Designing a minibinder for a DUF7674 family protein

A helical histidine, flanked by a leucine, an alanine and a valine, marks the binding site on this DUF7674 family protein from Terrisporobacter mayombei. The sequence shown may be just one domain of the protein.

Target: MNIDEFLNYVQNIMPNIESKYIEHDILNNELLAHVFFEDDVCCEIRDIAIQQDELKLKQIFDLIELALSEGDAYLQEVIIITILAGIGDDKKVLSNSRQYMGKNTIIKSNEVEKYWGRI

The starting binder has 75 residues and meets the target through its first helix: MIEEKLLSRLLERIRRLGYKLIKLLKESDDVDSEEVIEAWEELEEVMDEASEYFGDSREFRRLEREIEEKIEERL

A model of the two together, with the target as the first chain:
């Protein structure tokens, strides 16, 4: 699974991402995945976690777990450094997300939280 | 590990901010406008952070030169 395949699945879970992707592409003329995921995708995940939308939380974290198992190096880098770091910025978001994290996601989330001194 | 991946994230942020500034310079008749100044300050801030922690990185220094050259072409 590469970053483009992952984003296709994300758009199915969170359709609002499509317009954000178009805006990103217009400005940058390339996908800057760390930027897009930090600025746009993490905002949607935060909203889903605050709303406690069980179906979308299960869908996005099952996808993240799959990507940590079968994703390429760049996709896994973006997930760990940008998505999981962004989730951990807000204790409420992290608390609501953790029960939907797979085993590999929990391990990486804990590594990220330790690195940034949050635990 | 995480530090090395953090460089990748910083480099992408620099590209984003560089593209934003270069676009504003192409579209603006006034290089001293508030919007241009703010974009320039934002880029410099991330450039300074990258230089402090990754100043020896060939990838960073190459990107730094690329962005600076494109900005100079617009001035």
């Amino acid at each position: 699974m590469n970053i483009d395949e992952f984003l296709n699945y994300v758009q199915n879970i969170m359709p609002n991402i499509e317009s954000k992707y178009i805006e990103h592409d217009i400005l940058n003329n390339e996908l800057l995945a760390h930027v897009f995921f930090e600025d746009d995708v993490c905002c949607e995940i935060r909203d889903i976690a605050i709303q406690q939308d069980e179906l979308k939380l299960k869908q996005i974290f099952d996808l993240i777990e799959l990507a940590l198992s079968e994703g390429d190096a760049y996709l896994q880098e973006v997930i760990i450094i940008t998505i999981l770091a962004g989730i951990g910025d807000d204790k409420k978001v992290l608390s609501n997300s953790r029960q939907y994290m797979g085993k590999n996601t929990i391990i990486k989330s804990n590594e990220v939280e330790k690195y940034w001194g949050r635990i | 590990m995480i530090e090395e991946k953090l460089l990748s994230r910083l480099l992408e942020r620099i590209r984003r901010l560089g593209y934003k500034l270069i676009k504003l310079l192409k579209e603006s008749d006034d290089v001293d406008s508030e919007e241009v100044i703010e974009a320039w300050e934002e880029l410099e801030e991330v450039m300074d952070e990258a230089s402090e922690y990754f100043g020896d990185s060939r990838e960073f220094r190459r990107l730094e030169r690329e962005i600076e050259e494109k900005i100079e072409e617009r001035l």

All structures and effects on binding here are computed, not measured. Each edit changes the binder and is compared with the working design, the best one so far.

Trial 1. Glu12Thr replaces a glutamate that packs against the target's Leu32 and His34 and hydrogen-bonds to Tyr74 and the backbone of Ala33 and His34. The variant is predicted to be far less able to bind. It has no reliable pose, but short, uncharged threonine probably cannot reproduce those bonds.

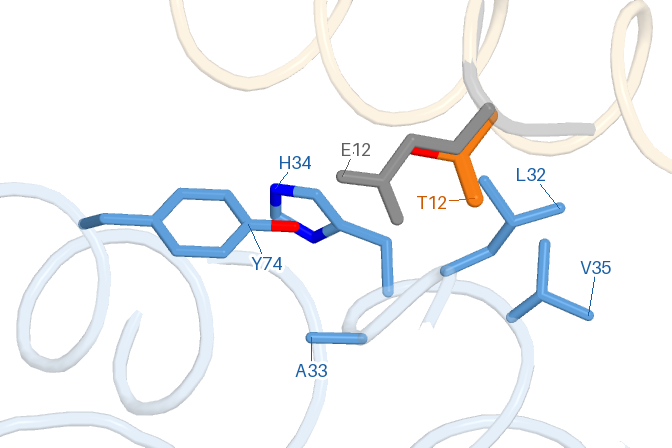
Glu12Thr overlaid on the earlier pose near target Leu32, His34 and Tyr74, with the old side chain gray, the new one orange and target residues blue. The close-ups each come from a single predicted structure, whose polar contacts are dashed; a bond that most other predictions lack is treated as absent in the text.

Trial 2. Glu12Leu puts a hydrocarbon in place of the same hydrogen-bonding glutamate. The predicted effect on binding is strongly unfavorable, and again the pose is uncertain. Leucine offers bulk but no polar group, so it would presumably leave the target's backbone without a partner.

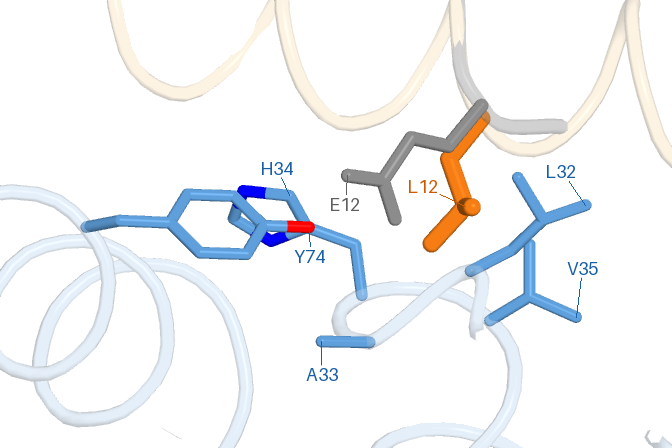
Glu12Leu overlaid on the earlier pose near target Ala33, His34 and Tyr74.

Trial 3. Arg9Ala trims an arginine that lies against the target's His34 and Ile81 and hydrogen-bonds to the Ile81 backbone. The computed call is neutral, and the working design stands. Ala9 touches only His34, and the binder's Ile2 loses contact with target Trp116. The arginine's bond apparently contributes little overall.

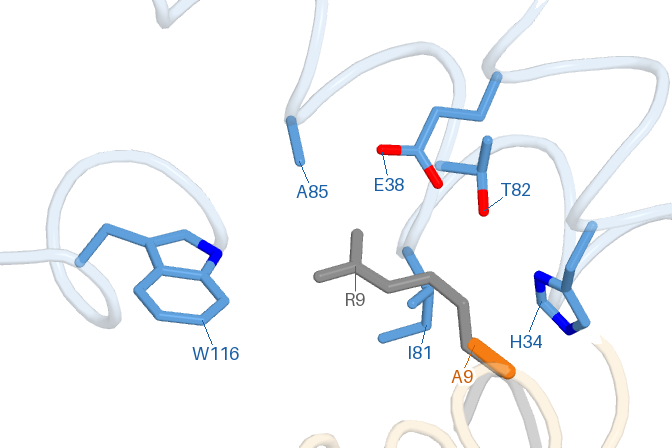
Arg9Ala with target His34, Ile81 and Trp116.

Trial 4. Arg15Asp reverses the charge of a residue resting on the target's Leu32. As modeled, it appears to impair binding severely, and no dependable pose emerges. Aspartate may be too short to cover the leucine, or may be repelled by target Glu30 nearby; this edit cannot separate the two explanations.

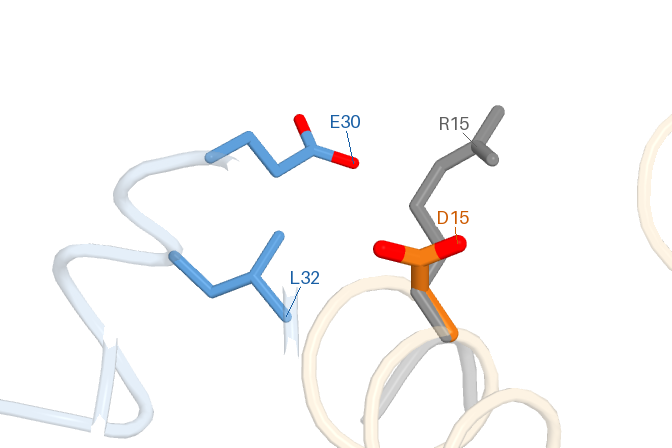
Arg15Asp overlaid on the earlier pose near target Glu30 and Leu32.

Trial 5. Tyr19Asn replaces a ring that contacts the target's Asn28 and Glu30 and hydrogen-bonds to the latter. The complex shows improved predicted binding, and the variant becomes the working design. Asn19 gives up Glu30, packs against Leu27 and hydrogen-bonds to Asn28. A compact amide seems to suit this spot better than a large ring.

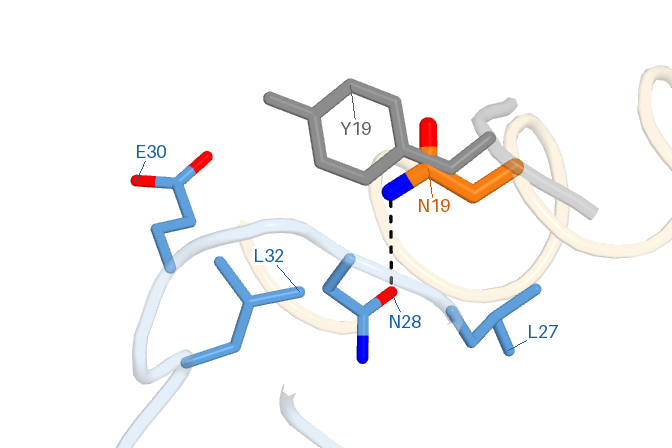
Tyr19Asn with target Leu27, Asn28 and Glu30.

Trial 6. Lys5Met removes the charge from a side chain lying along the target's Glu77 and Ile81. The variant is expected to bind better, and the edit joins Tyr19Asn in the working design. Met5 keeps those neighbors and adds Ile80. The binder's Leu6 picks up Ile81, while Ile2 lets go of Ile81 and Trp116. Lysine made no salt bridge with Glu77, so a flexible, nonpolar chain probably fits beside the isoleucines at little cost.

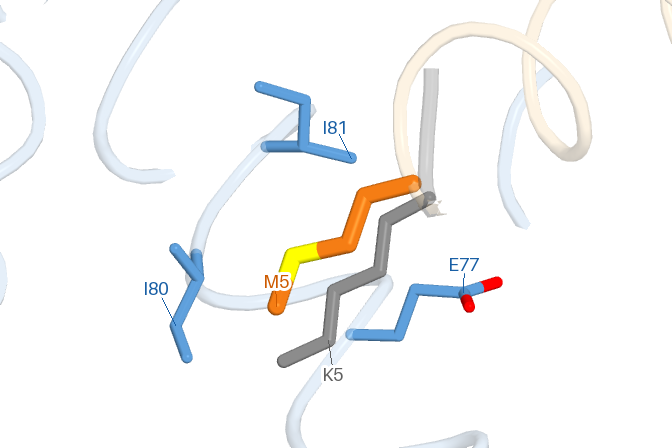
Lys5Met with target Glu77, Ile80 and Ile81.

Trial 7. Ile2Phe enlarges a residue that now touches only the target's Tyr115. The predicted effect is neutral, and the edit is not kept. Phe2 reaches Ile80, Ile81, Glu111 and Val112 as well as Tyr115. The contacts do not explain why this broader coverage earns nothing.

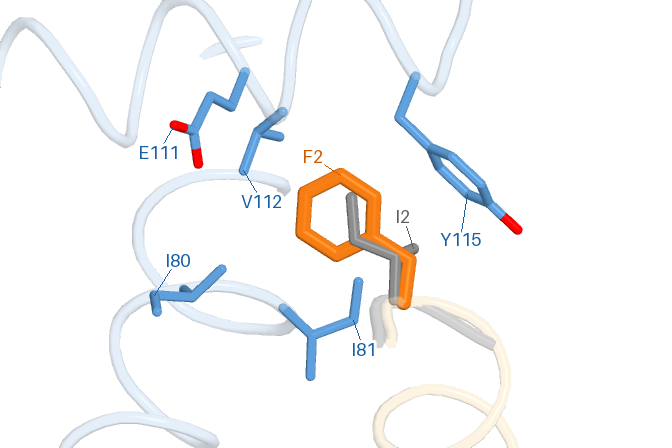
Ile2Phe with target Ile80, Ile81, Glu111, Val112 and Tyr115.

Trial 8. Glu72Arg reverses a charge on the binder's third helix, where the glutamate has no stable contact with the target. The computed verdict is neutral, so Glu72 stays. Arginine makes no lasting contact either, and the position is probably too remote to matter.

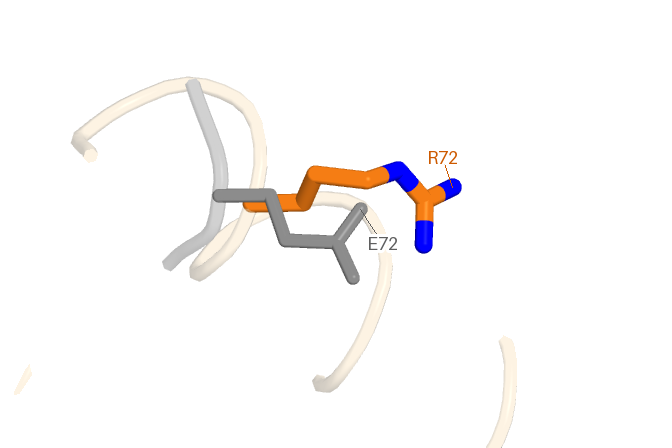
Glu72Arg, with no target residue close enough to draw.

Trial 9. Ile2Leu moves the branch point of the side chain facing target Tyr115. In the model, binding appears unaffected, and Ile2 is retained. Leu2 also meets Tyr115, and the binder's Glu3 gains contact with that ring while Leu6 loses both it and Ile81. Position 2 seems to accept nonpolar residues of various shapes.

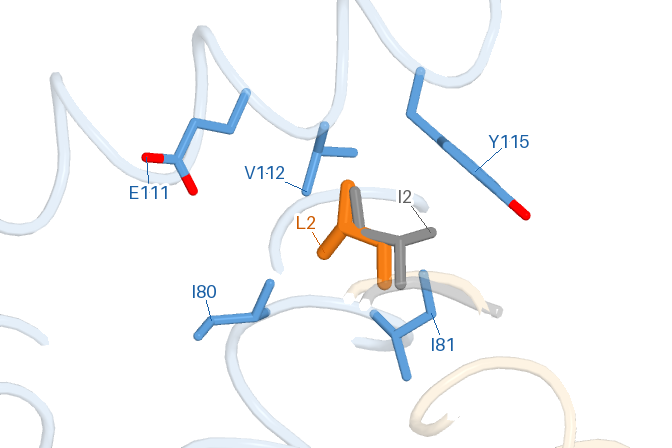
Ile2Leu with target Ile81, Val112 and Tyr115.

Trial 10. Leu6Phe substitutes a ring for the leucine packed against the target's Ile81, Tyr115 and Trp116. Predicted binding is essentially unchanged, and Leu6 stays. Phe6 holds Ile81 and Trp116 but not Tyr115, which the binder's Glu3 now touches, while Ile2 reaches target Glu111. The gains and the loss may simply balance.

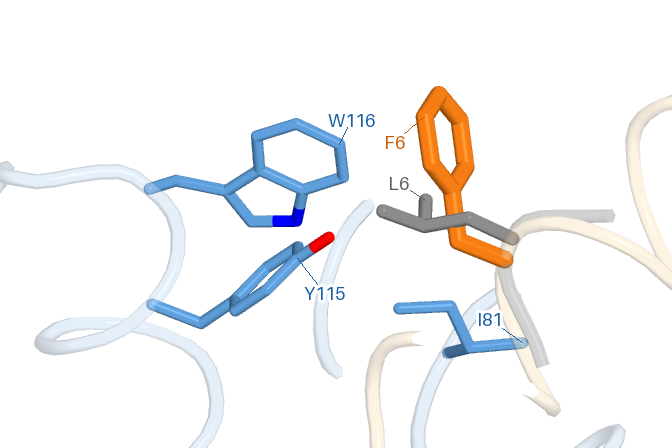
Leu6Phe with target Ile81, Tyr115 and Trp116.

Trial 11. Lys23Arg exchanges basic residues at a position that leans on the target's Leu27. The variant is expected to bind about as well, and it is not adopted. Arg23 leans on the same leucine, which suggests that either long chain supplies enough nonpolar surface.

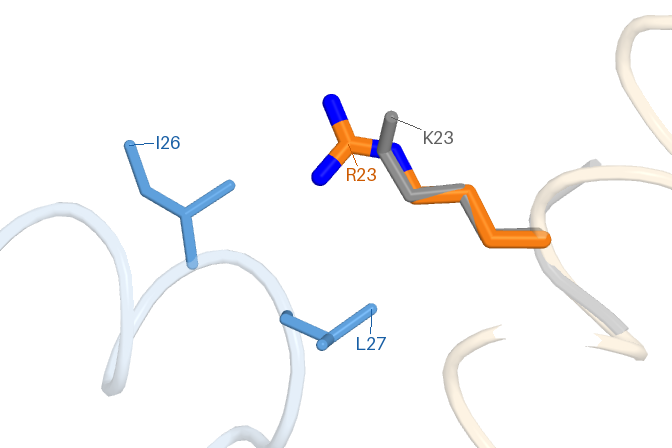
Lys23Arg with target Ile26 and Leu27.

Trial 12. Glu12Tyr replaces the glutamate that, in the working design, packs against the target's Leu32, His34 and Tyr74 and hydrogen-bonds to Tyr74 and the Ala33 and His34 backbone. The predicted effect is strongly unfavorable. Tyr12 preserves the packing and the bond to Tyr74, and the binder's Ser8 gains a hydrogen bond to His34, but the backbone bonds vanish. They are probably what matters most here, since a carboxylate is well suited to accepting bonds from backbone NH groups.

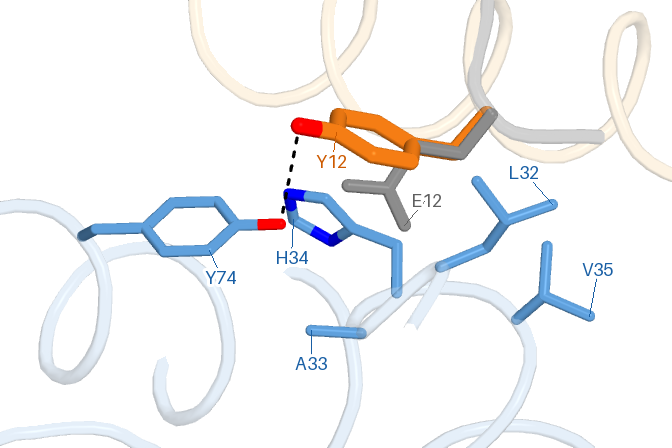
Glu12Tyr with target Leu32, Ala33, His34 and Tyr74.

Trial 13. Arg13Thr shortens an arginine that packs against the target's Val35 and forms salt bridges with Glu38 and Asp39. The computed call is unfavorable. Thr13 only grazes Val35 and has no charge to offer the acidic pair. The binder's Arg16 takes up a salt bridge with Asp39, but this apparently falls short of replacing Arg13.

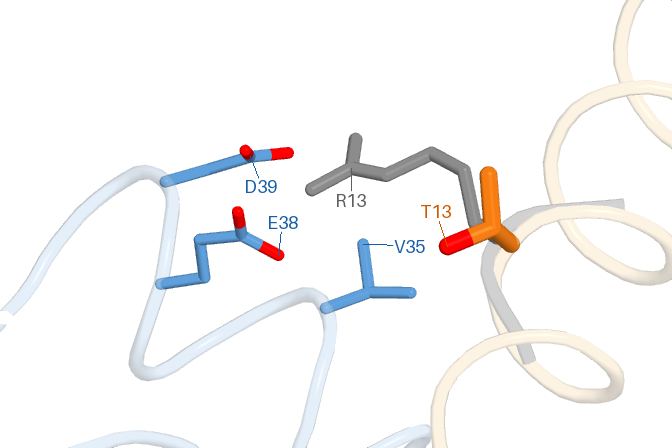
Arg13Thr with target Val35, Glu38 and Asp39.

Trial 14. Glu12Ser puts a small hydroxyl where glutamate bonds to the target's backbone and Tyr74. As modeled, it appears to impair binding. Ser12 merely touches His34, probably too short to make glutamate's bonds. Elsewhere in the binder, Ser8 bonds to target His34 and Arg9 meets Thr82, but Leu6 loses Ile81 and Tyr115, and Asn19 loses Leu27. The effect thus seems to spread along the helix.

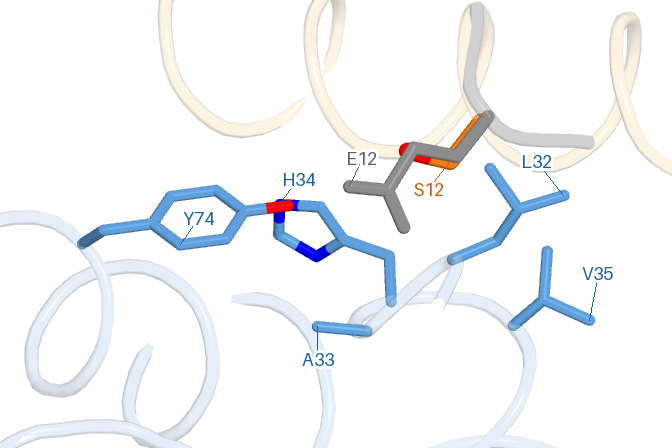
Glu12Ser with target Ala33, His34 and Tyr74.

Trial 15. Lys20Arg changes a lysine that only brushes the target's Leu27. The complex shows about the same predicted binding, and Lys20 remains. Arginine makes equally glancing contact, so the position probably contributes little with either residue.

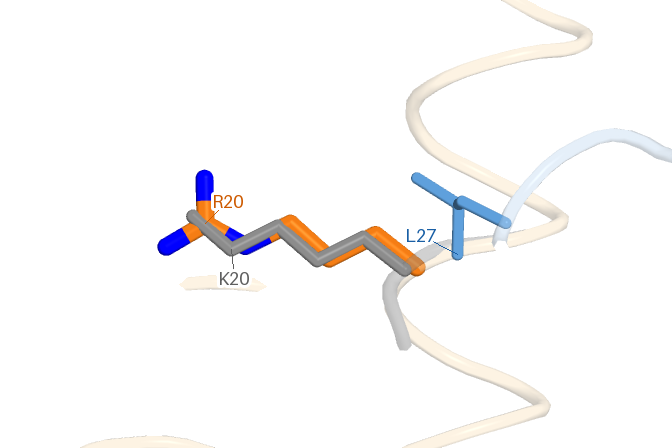
Lys20Arg with target Leu27.

Trial 16. Glu12Thr again replaces the glutamate bonded to the target's backbone and Tyr74, this time in a binder carrying Lys5Met/Tyr19Asn. The variant is predicted to be less able to bind, though the drop is milder than in trial 1. Thr12 packs against Leu32, His34 and Val35 without hydrogen-bonding to the target. The shifts seen with serine recur, and the binder's Glu3 gains target Tyr115. Packing alone does not seem to replace the carboxylate.

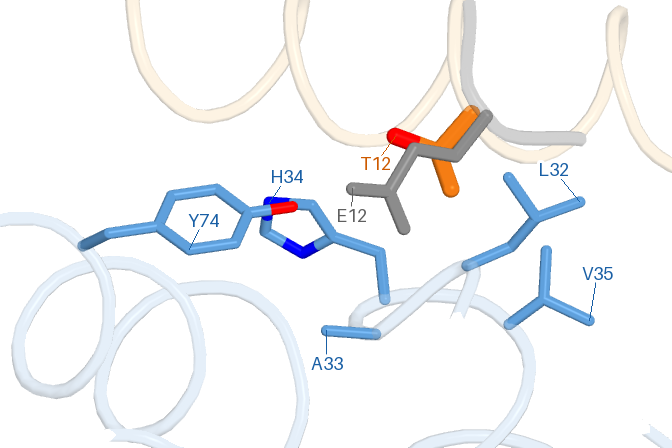
Glu12Thr with target Leu32, His34, Val35 and Tyr74.

The best design overall is Lys5Met/Tyr19Asn, which has a confidently modeled interface and is predicted to bind far better than the starting binder: MIEEMLLSRLLERIRRLGNKLIKLLKESDDVDSEEVIEAWEELEEVMDEASEYFGDSREFRRLEREIEEKIEERL

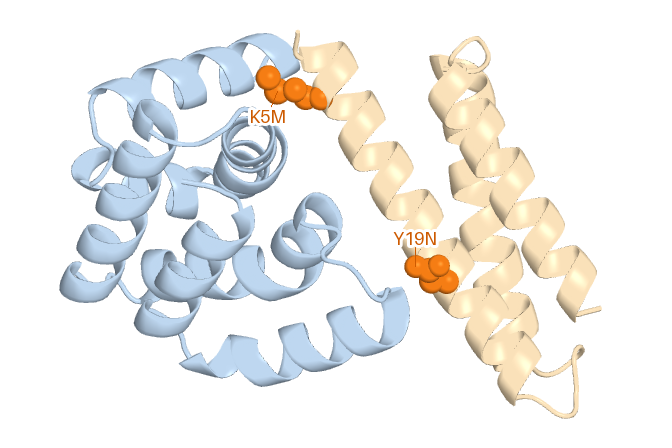
The final complex, with the target pale blue, the binder pale orange and the Lys5Met/Tyr19Asn side chains as orange spheres.

The predictions favor a helix anchored by glutamate at binder position 12, hydrogen-bonded to the target's Tyr74 and the backbone of Ala33 and His34. Beside it they favor arginine at 13, paired with target Glu38 and Asp39, and arginine over aspartate at 15, against Leu32. Toward one end, methionine at 5 suits the target's Ile80 and Ile81, while positions 2 and 6 accept aliphatic or aromatic residues near Tyr115. Toward the other, asparagine at 19 suits Leu27 and Asn28. Positions 9, 20, 23 and 72 tolerate the substitutions tried. The changes to avoid are those that remove the carboxylate at 12, take the long basic chain from 13 or put a short acid at 15.